# Nanobody mutations against a RelE/ParE family toxin

The target is a type II toxin-antitoxin system RelE/ParE family toxin from Pseudonocardiaceae.

Target sequence: MTYSVKVLRPARKVLEKLARAQPKHAEAIEDAIEDLAEEPRPRCGKPLTGVPGVWRIRVGGYRVCYTINDGELLVLVVTISTRDDVYQMLRRYLGQ

Starting nanobody, numbered sequentially: EVQLVESGGGLVQAGGSLRLSCVASGIDLRRRVMAWYRQPPGNERDWVATILIFFTAYADSVKGRFTVSRDNAKNTLYLQMNSLEPEDTATYYCWDSREEIWGQGTLVTVSS

This is the structural model for those sequences.
Amino acid sequence: MTYSVKVLRPARKVLEKLARAQPKHAEAIEDAIEDLAEEPRPRCGKPLTGVPGVWRIRVGGYRVCYTINDGELLVLVVTISTRDDVYQMLRRYLGQ
Amino acid sequence: EVQLVESGGGLVQAGGSLRLSCVASGIDLRRRVMAWYRQPPGNERDWVATILIFFTAYADSVKGRFTVSRDNAKNTLYLQMNSLEPEDTATYYCWDSREEIWGQGTLVTVSS
Repeated sequence: MTYSVKVLRPARKVLEKLARAQPKHAEAIEDAIEDLAEEPRPRCGKPLTGVPGVWRIRVGGYRVCYTINDGELLVLVVTISTRDDVYQMLRRYLGQ
Repeated sequence: EVQLVESGGGLVQAGGSLRLSCVASGIDLRRRVMAWYRQPPGNERDWVATILIFFTAYADSVKGRFTVSRDNAKNTLYLQMNSLEPEDTATYYCWDSREEIWGQGTLVTVSS
């Protein structure tokens, strides 16, 4: 069963910045994101502690945070970051 | 063996358009991060654009004038260049991020 994948603007901006500076990192991140279409809950992924409904995978030092909607077969990539403070900002944004 | 072969370069007047092609062999472009670079005469190679899986990123100097696309059936990357100016004169290269392989380049000359 294949999920649709959408990359939200905060995550997109990170990928666009990497496209010039570190394109191998951008490719690795995008490959991992595309793989979520086939398996949104991979063994390397974890629910994000303290932010209900958000999952996290790690790719090359980056955290890719996303949500899964099984009813709509949809994965939303919300943010990509190397920093723990983006985790806190995500919690505030989602009203946690 | 991975090979990238650019074509479509040539002489064009300012304001004109060209479409460059990069035919890939030994790789599948479907999920591949690929880029266009250019090297003006006597200068270093400059980044032009990178096509990602979900988006394409462009250098500020070419935004709105250049468009990257790919044709997966032909395993070909394209660079559509519109509103060309003499400063766009360069040898244009395609580049594969995974193998870090360059094409041979195709020369674009824009005359005033």

All structures and binding outcomes here come from a prediction model, with nothing measured experimentally.

## The loops around target Glu27 and Glu30

Q: Binder Val33, in CDR1, rests against target Glu27. What does V33F do?

A: By the model, this candidate is far less likely to bind than the start, and it has no reliable pose. The ring may lack room among its present neighbours.

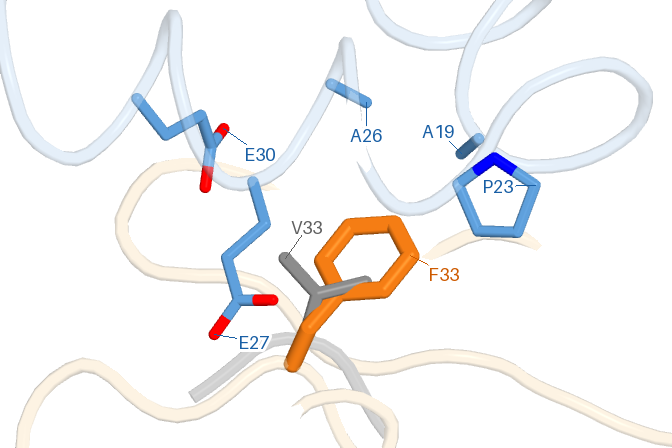
V33F near target Ala19, Pro23 and Glu27, with the old side chain gray, the new one orange and target residues blue. Only one of the repeated predictions is pictured each time, with dashes for its possible hydrogen bonds; some don't hold up in repeat predictions, and the text doesn't count them.

Q: Binder Arg32 grazes target Glu27 and Val33 leans on it. In CDR3, Ser97 hydrogen-bonds to Glu27, while Arg98 forms salt bridges with target Glu27 and Asp31. How does R32I+V33T+S97D+R98Y fare?

A: Binding becomes far less likely, by the model, and placement is uncertain. Removing positive charge and adding negative charge probably suits this acidic surface poorly.

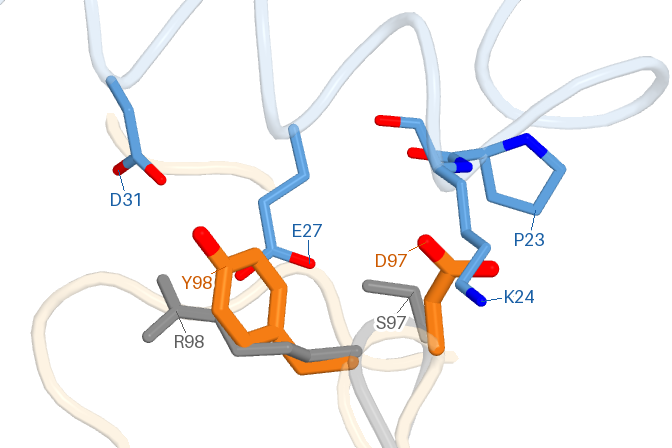
S97D+R98Y overlaid on the earlier pose, near target Glu27 and Asp31.

Q: In CDR2, binder Ile53 touches target Glu30 and hydrogen-bonds to it through its backbone. What about I53L+R98Q, which also replaces the salt-bridging arginine?

A: The model rates it far less likely to bind and cannot place it confidently. Losing the charge may matter, but neither mutation is isolated.

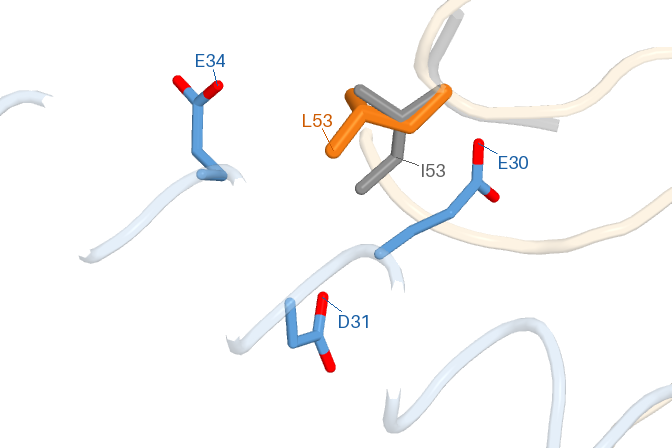
I53L beside target Glu30, Asp31 and Glu34.

Q: Binder Ile53 lies on target Glu30, and Ala57 only brushes target Glu16 and Ala19. What happens with I53K+A57V?

A: This candidate is more likely to bind, by the model, and becomes the running best. Lys53 keeps the Glu30 contacts and adds salt bridges to target Asp31 and Glu34, although binder Arg31 loses Asp31. Val57 settles against Glu16 and Ala19. Charge pairing and fuller packing could both contribute.

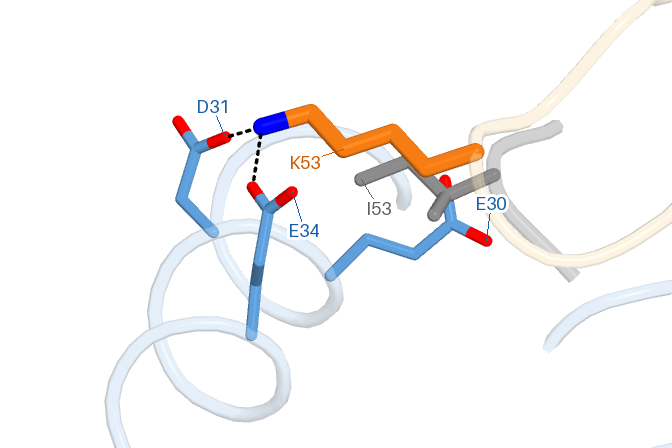
I53K with target Glu30, Asp31 and Glu34.

Q: Binder Val33 and Ser97 both meet target Glu27, and Ser97 also touches target Pro23. Does V33F+S97N help?

A: The model finds it far less likely to bind than the running best. Phe33 spreads over target Ala19, Pro23, Ala26 and Glu27, and Asn97 hydrogen-bonds to Pro23's backbone. However, binder Thr50 loses Ala19 and binder Phe54 loses its backbone bond to target Glu30, suggesting that the ring displaces CDR2.

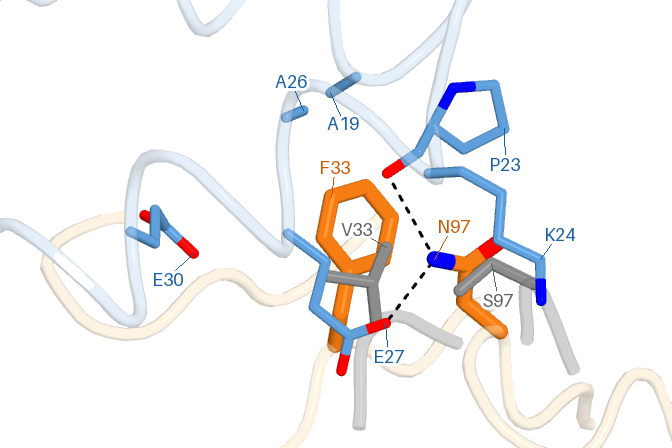
V33F+S97N near target Ala19, Pro23 and Glu27.

Q: K53I+V57A+S97F+E100D undoes the accepted pair and alters binder Ser97, on target Pro23 and Glu27, and Glu100, salt-bridged to target Lys24. What follows?

A: It is far less likely to bind, by the model, with no dependable pose. Lys53's charge and Ser97's hydroxyl both disappear, plausibly compounding the damage.

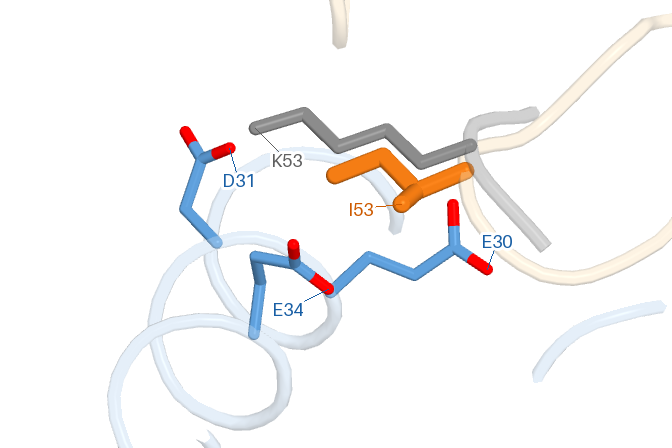
K53I near target Glu30, Asp31 and Glu34.

Q: With Lys53 and Val57 in place, binder Val33 still touches target Glu27. How does V33F alone do here?

A: Again the model makes binding far less likely and settles on no pose. Those CDR2 mutations apparently leave the ring no more room.

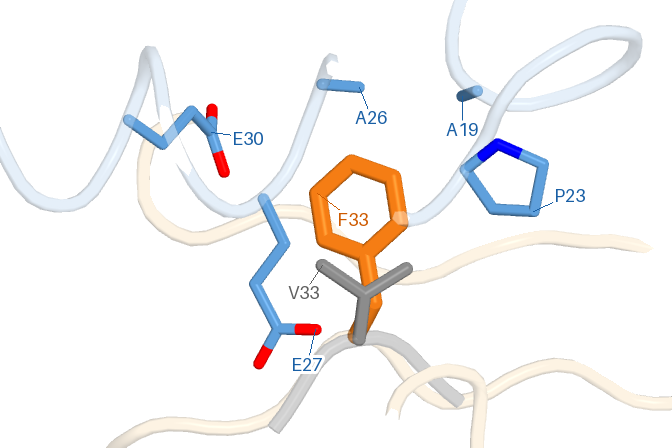
V33F facing target Ala19, Ala26 and Glu30.

Q: In the running best, binder Arg98 only skims target Lys24 and Glu27. What of V33F+R98K, which also replaces the valine on Glu27?

A: By the model, it is far less likely to bind, and its pose is unresolved. Phe33 is the likelier cause, since it does the same alone.

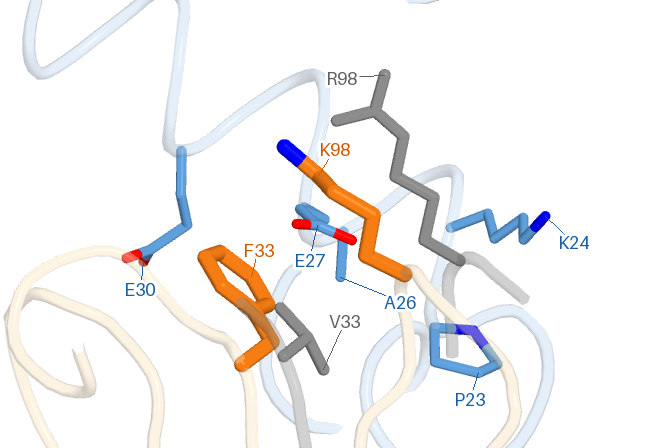
V33F+R98K near target Pro23, Lys24 and Glu27.

Q: How does S97N+R98K fare, changing the binder serine on target Pro23 and Glu27 and the loosely engaged arginine beside it?

A: This candidate is less likely to bind, by the model. Asn97 adds a hydrogen bond to Pro23's backbone and Lys98 stays peripheral. Binder Thr50 loses its bond to target Ala19, but the contacts offer no clear explanation.

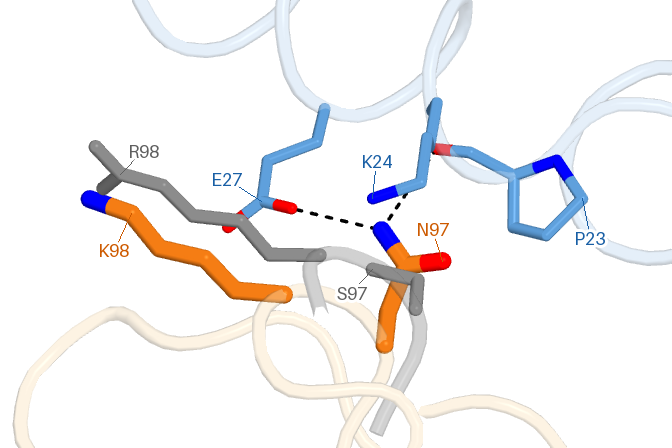
S97N+R98K with target Pro23, Lys24 and Glu27.

## CDR2 and the target's hydrophobic patch

Q: Binder Thr50 sits on target Ala19 and hydrogen-bonds to its backbone. What does T50E do?

A: The model judges binding far less likely. Glu50 touches target Ala19 and Arg20 without forming a salt bridge. The hydrogen bond goes, and binder Val57, Trp95 and Glu100 lose packing contacts. The site probably needs threonine's compact shape.

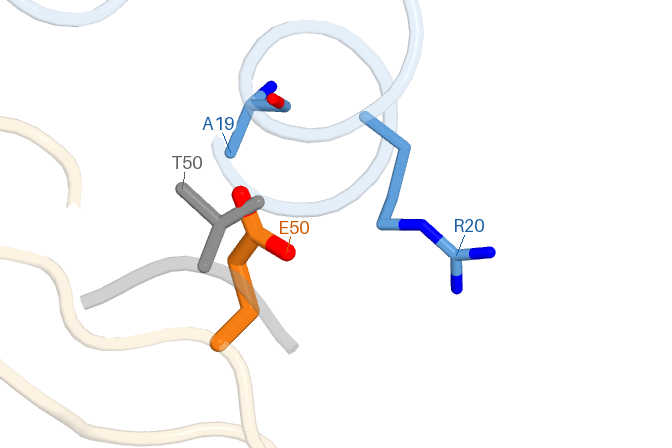
T50E beside target Ala19 and Arg20.

Q: Binder Leu52 nestles against target Leu15, Ala19 and Glu30. What happens with L52G?

A: The candidate is more likely to bind, by the model, and takes over as the running best. Gly52 makes almost no contact, but binder Phe55 now reaches Ala19 and Glu30. Removing leucine seems to let that ring settle in, outweighing the loss of Thr50's hydrogen bond and some Lys53 contacts.

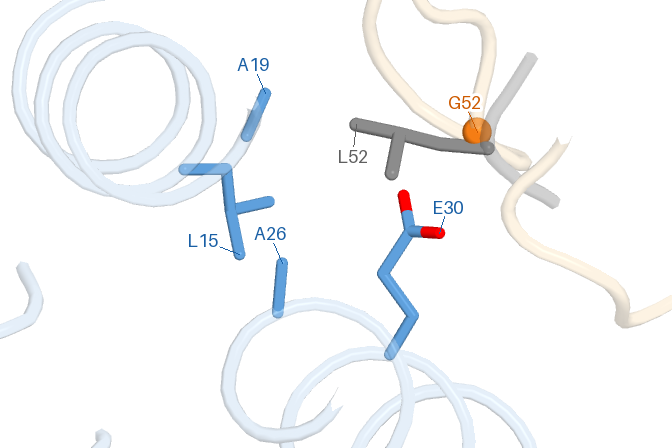
L52G among target Leu15, Ala19, Ala26 and Glu30.

Q: Binder Phe54 covers target strand residues Val5 and Val7 and helix residues Glu30, Ile33 and Glu34. How does F54L compare?

A: By the model, it is far less likely to bind. Leu54 gains target Leu15 but misses Val5 and Glu34, and binder Lys53 loses its Glu34 salt bridge. A broad ring probably spans this patch better.

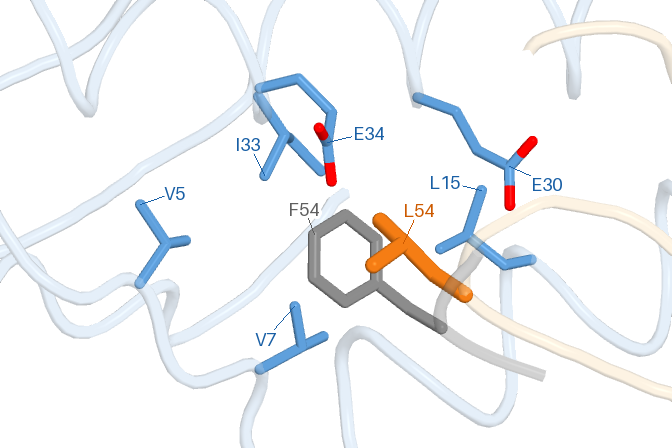
F54L near target Val5, Val7, Leu15 and Ile33.

## CDR1 and CDR3 along the acidic helix

Q: Binder Ser97 still contacts target Pro23 and Glu27. What does S97N do by itself?

A: It is about as likely to bind, by the model, so the running best keeps serine. Asn97 retains those contacts and adds hydrogen bonds with target Pro23 and Lys24. These may merely replace bonds to water.

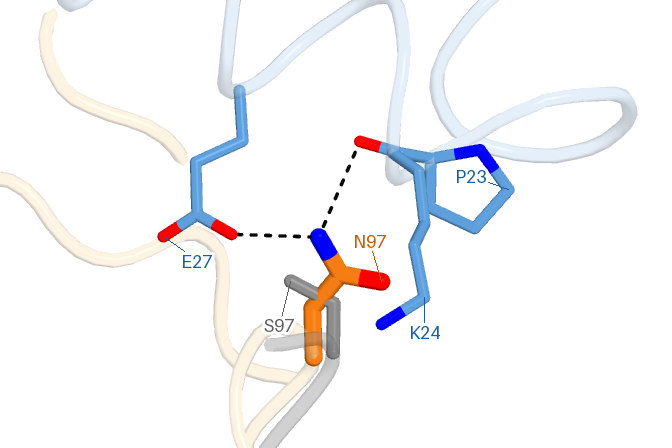
S97N with target Pro23, Lys24 and Glu27.

Q: Binder Arg31 pairs with target Glu34 and Asp35, Val33 touches target Pro23 and Glu27, Gly52 grazes target Glu30, and Val57 meets target Glu16. What about R31A+V33R+G52Y+V57R?

A: The model considers it far less likely to bind and finds no convincing pose. Large residues at both 33 and 52 may collide, and Arg31's charge is gone, but the effects cannot be separated.

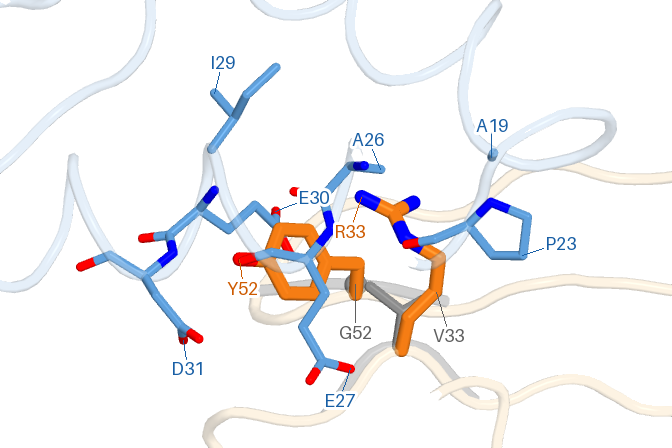
V33R+G52Y superimposed on the earlier pose, near target Ala19, Glu27 and Glu30.

Q: Binder Leu29 has no lasting target contact. Val33 and Ser97 touch target Pro23 and Glu27, and Arg98 again pairs with target Glu27 and Asp31. How does L29I+V33F+S97N+R98K fare?

A: This combination is more likely to bind, by the model, and all four mutations enter the running best. Phe33 covers target Ala19, Pro23, Ala26, Glu27 and Glu30. Asn97 adds bonds with target Pro23 and Lys24, Lys98 keeps the salt bridges, and Ile29 stays clear. Binder Lys53 regains Asp31, while Arg31 loses target Asp35.

Every earlier Phe33 candidate carried Leu52, which also touched Ala19 and Glu30. Gly52 may have freed the space, though no candidate isolates that effect or any one of these mutations.

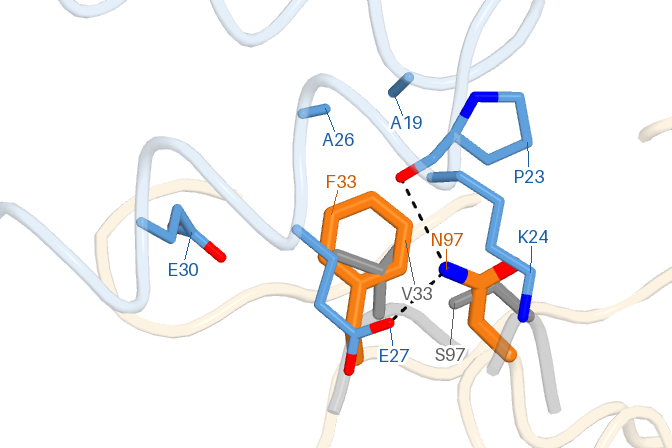
V33F+S97N near target Ala19, Pro23, Lys24 and Glu27.

## From target Ala19 to the strand

Q: Binder Thr50 now simply rests on target Ala19. What does T50N bring?

A: Binding is far less likely, by the model, even though Asn50 keeps that contact and hydrogen-bonds to Ala19's backbone. The contacts do not explain this; threonine's branched shape may matter more than the bond.

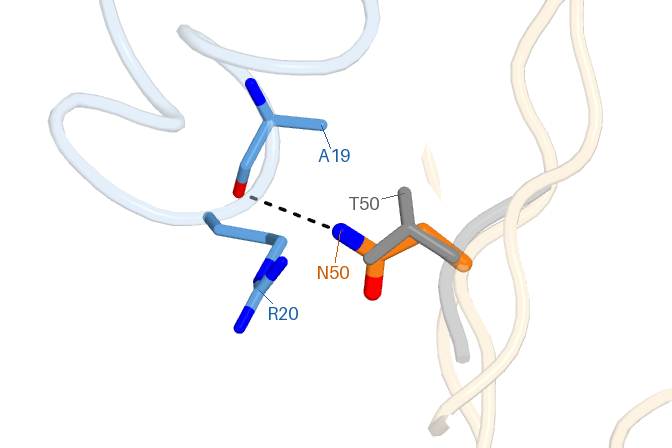
T50N beside target Ala19 and Arg20.

Q: Binder Phe54 still spans target Val5, Val7, Glu30, Ile33 and Glu34. What happens with F54E?

A: The model rates this candidate less likely to bind. Glu54 keeps only the backbone hydrogen bond to Glu30. A carboxylate presumably suits neither the greasy patch nor its acidic rim.

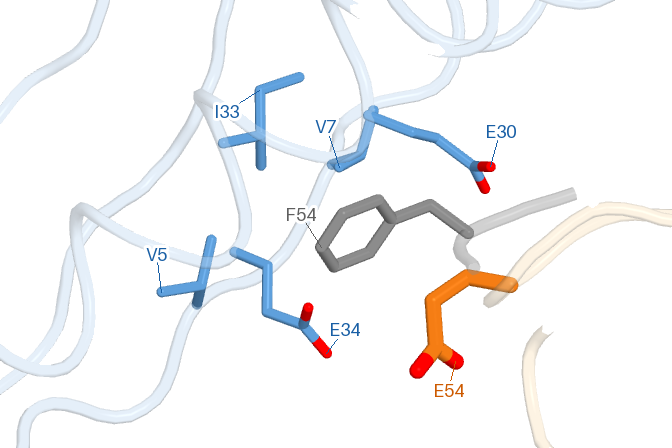
F54E near target Val5, Val7, Glu30 and Ile33.

Q: Binder Arg31 pairs with target Glu34, and Asn97 hydrogen-bonds with target Pro23, Lys24 and Glu27. How does R31K+N97H do?

A: By the model, it is far less likely to bind. Lys31 has no stable contact, His97 merely touches Pro23, and binder Lys98 loses its salt bridge to target Asp31. Lost polar contacts in either loop could be responsible.

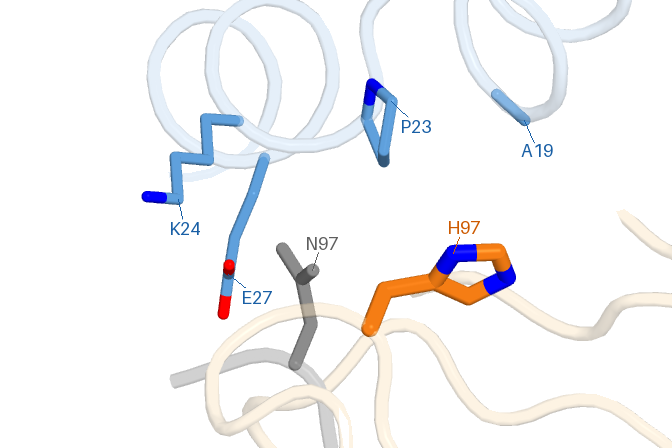
N97H near target Pro23, Lys24 and Glu27.

Q: Beside Phe54 on the hydrophobic patch, binder Phe55 lies across target Arg12, Leu15, Glu16, Ala19 and Glu30. What does F54E+F55E do?

A: The model makes it far less likely to bind. Glu54 hardly reaches the target, and Glu55 pairs with Arg12 but sits near the like-charged Glu30. The salt bridge probably cannot repay that repulsion and the lost aromatic packing.

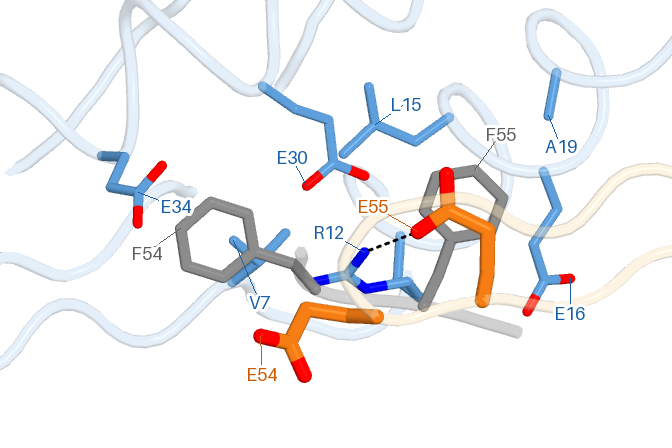
F54E+F55E near target Val7, Arg12, Leu15 and Glu30.

## What this target wants

The best design carries L29I+V33F+L52G+I53K+A57V+S97N+R98K. By the model, it is far more likely to bind than the start, and its interface is confidently predicted.

Final sequence: EVQLVESGGGLVQAGGSLRLSCVASGIDIRRRFMAWYRQPPGNERDWVATIGKFFTVYADSVKGRFTVSRDNAKNTLYLQMNSLEPEDTATYYCWDNKEEIWGQGTLVTVSS

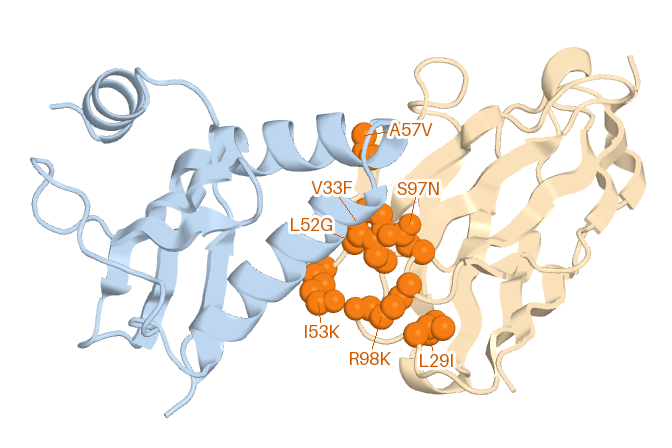
The final complex, with the target pale blue, the binder pale orange and side chains that differ from the start as orange spheres.

The predictions favor aromatic rings at binder positions 54 and 55, covering target Val5, Val7, Leu15 and Ile33. Phe33, over target Ala19 to Glu30, is favored only in a design that also has Gly52. Positive side chains at binder 31, 53 and 98 complement target Glu27, Asp31 and Glu34, while binder Glu100 meets target Lys24. Binder position 50 prefers threonine, 97 accepts serine or asparagine, and Val57 and framework Trp47 pack against target Glu16 and Arg20, respectively.

The predictions argue against acids at binder 50, 54 and 55, a smaller side chain at 54, and bulk at both 33 and 52. Extra hydrogen bonds alone do not reliably improve predicted binding.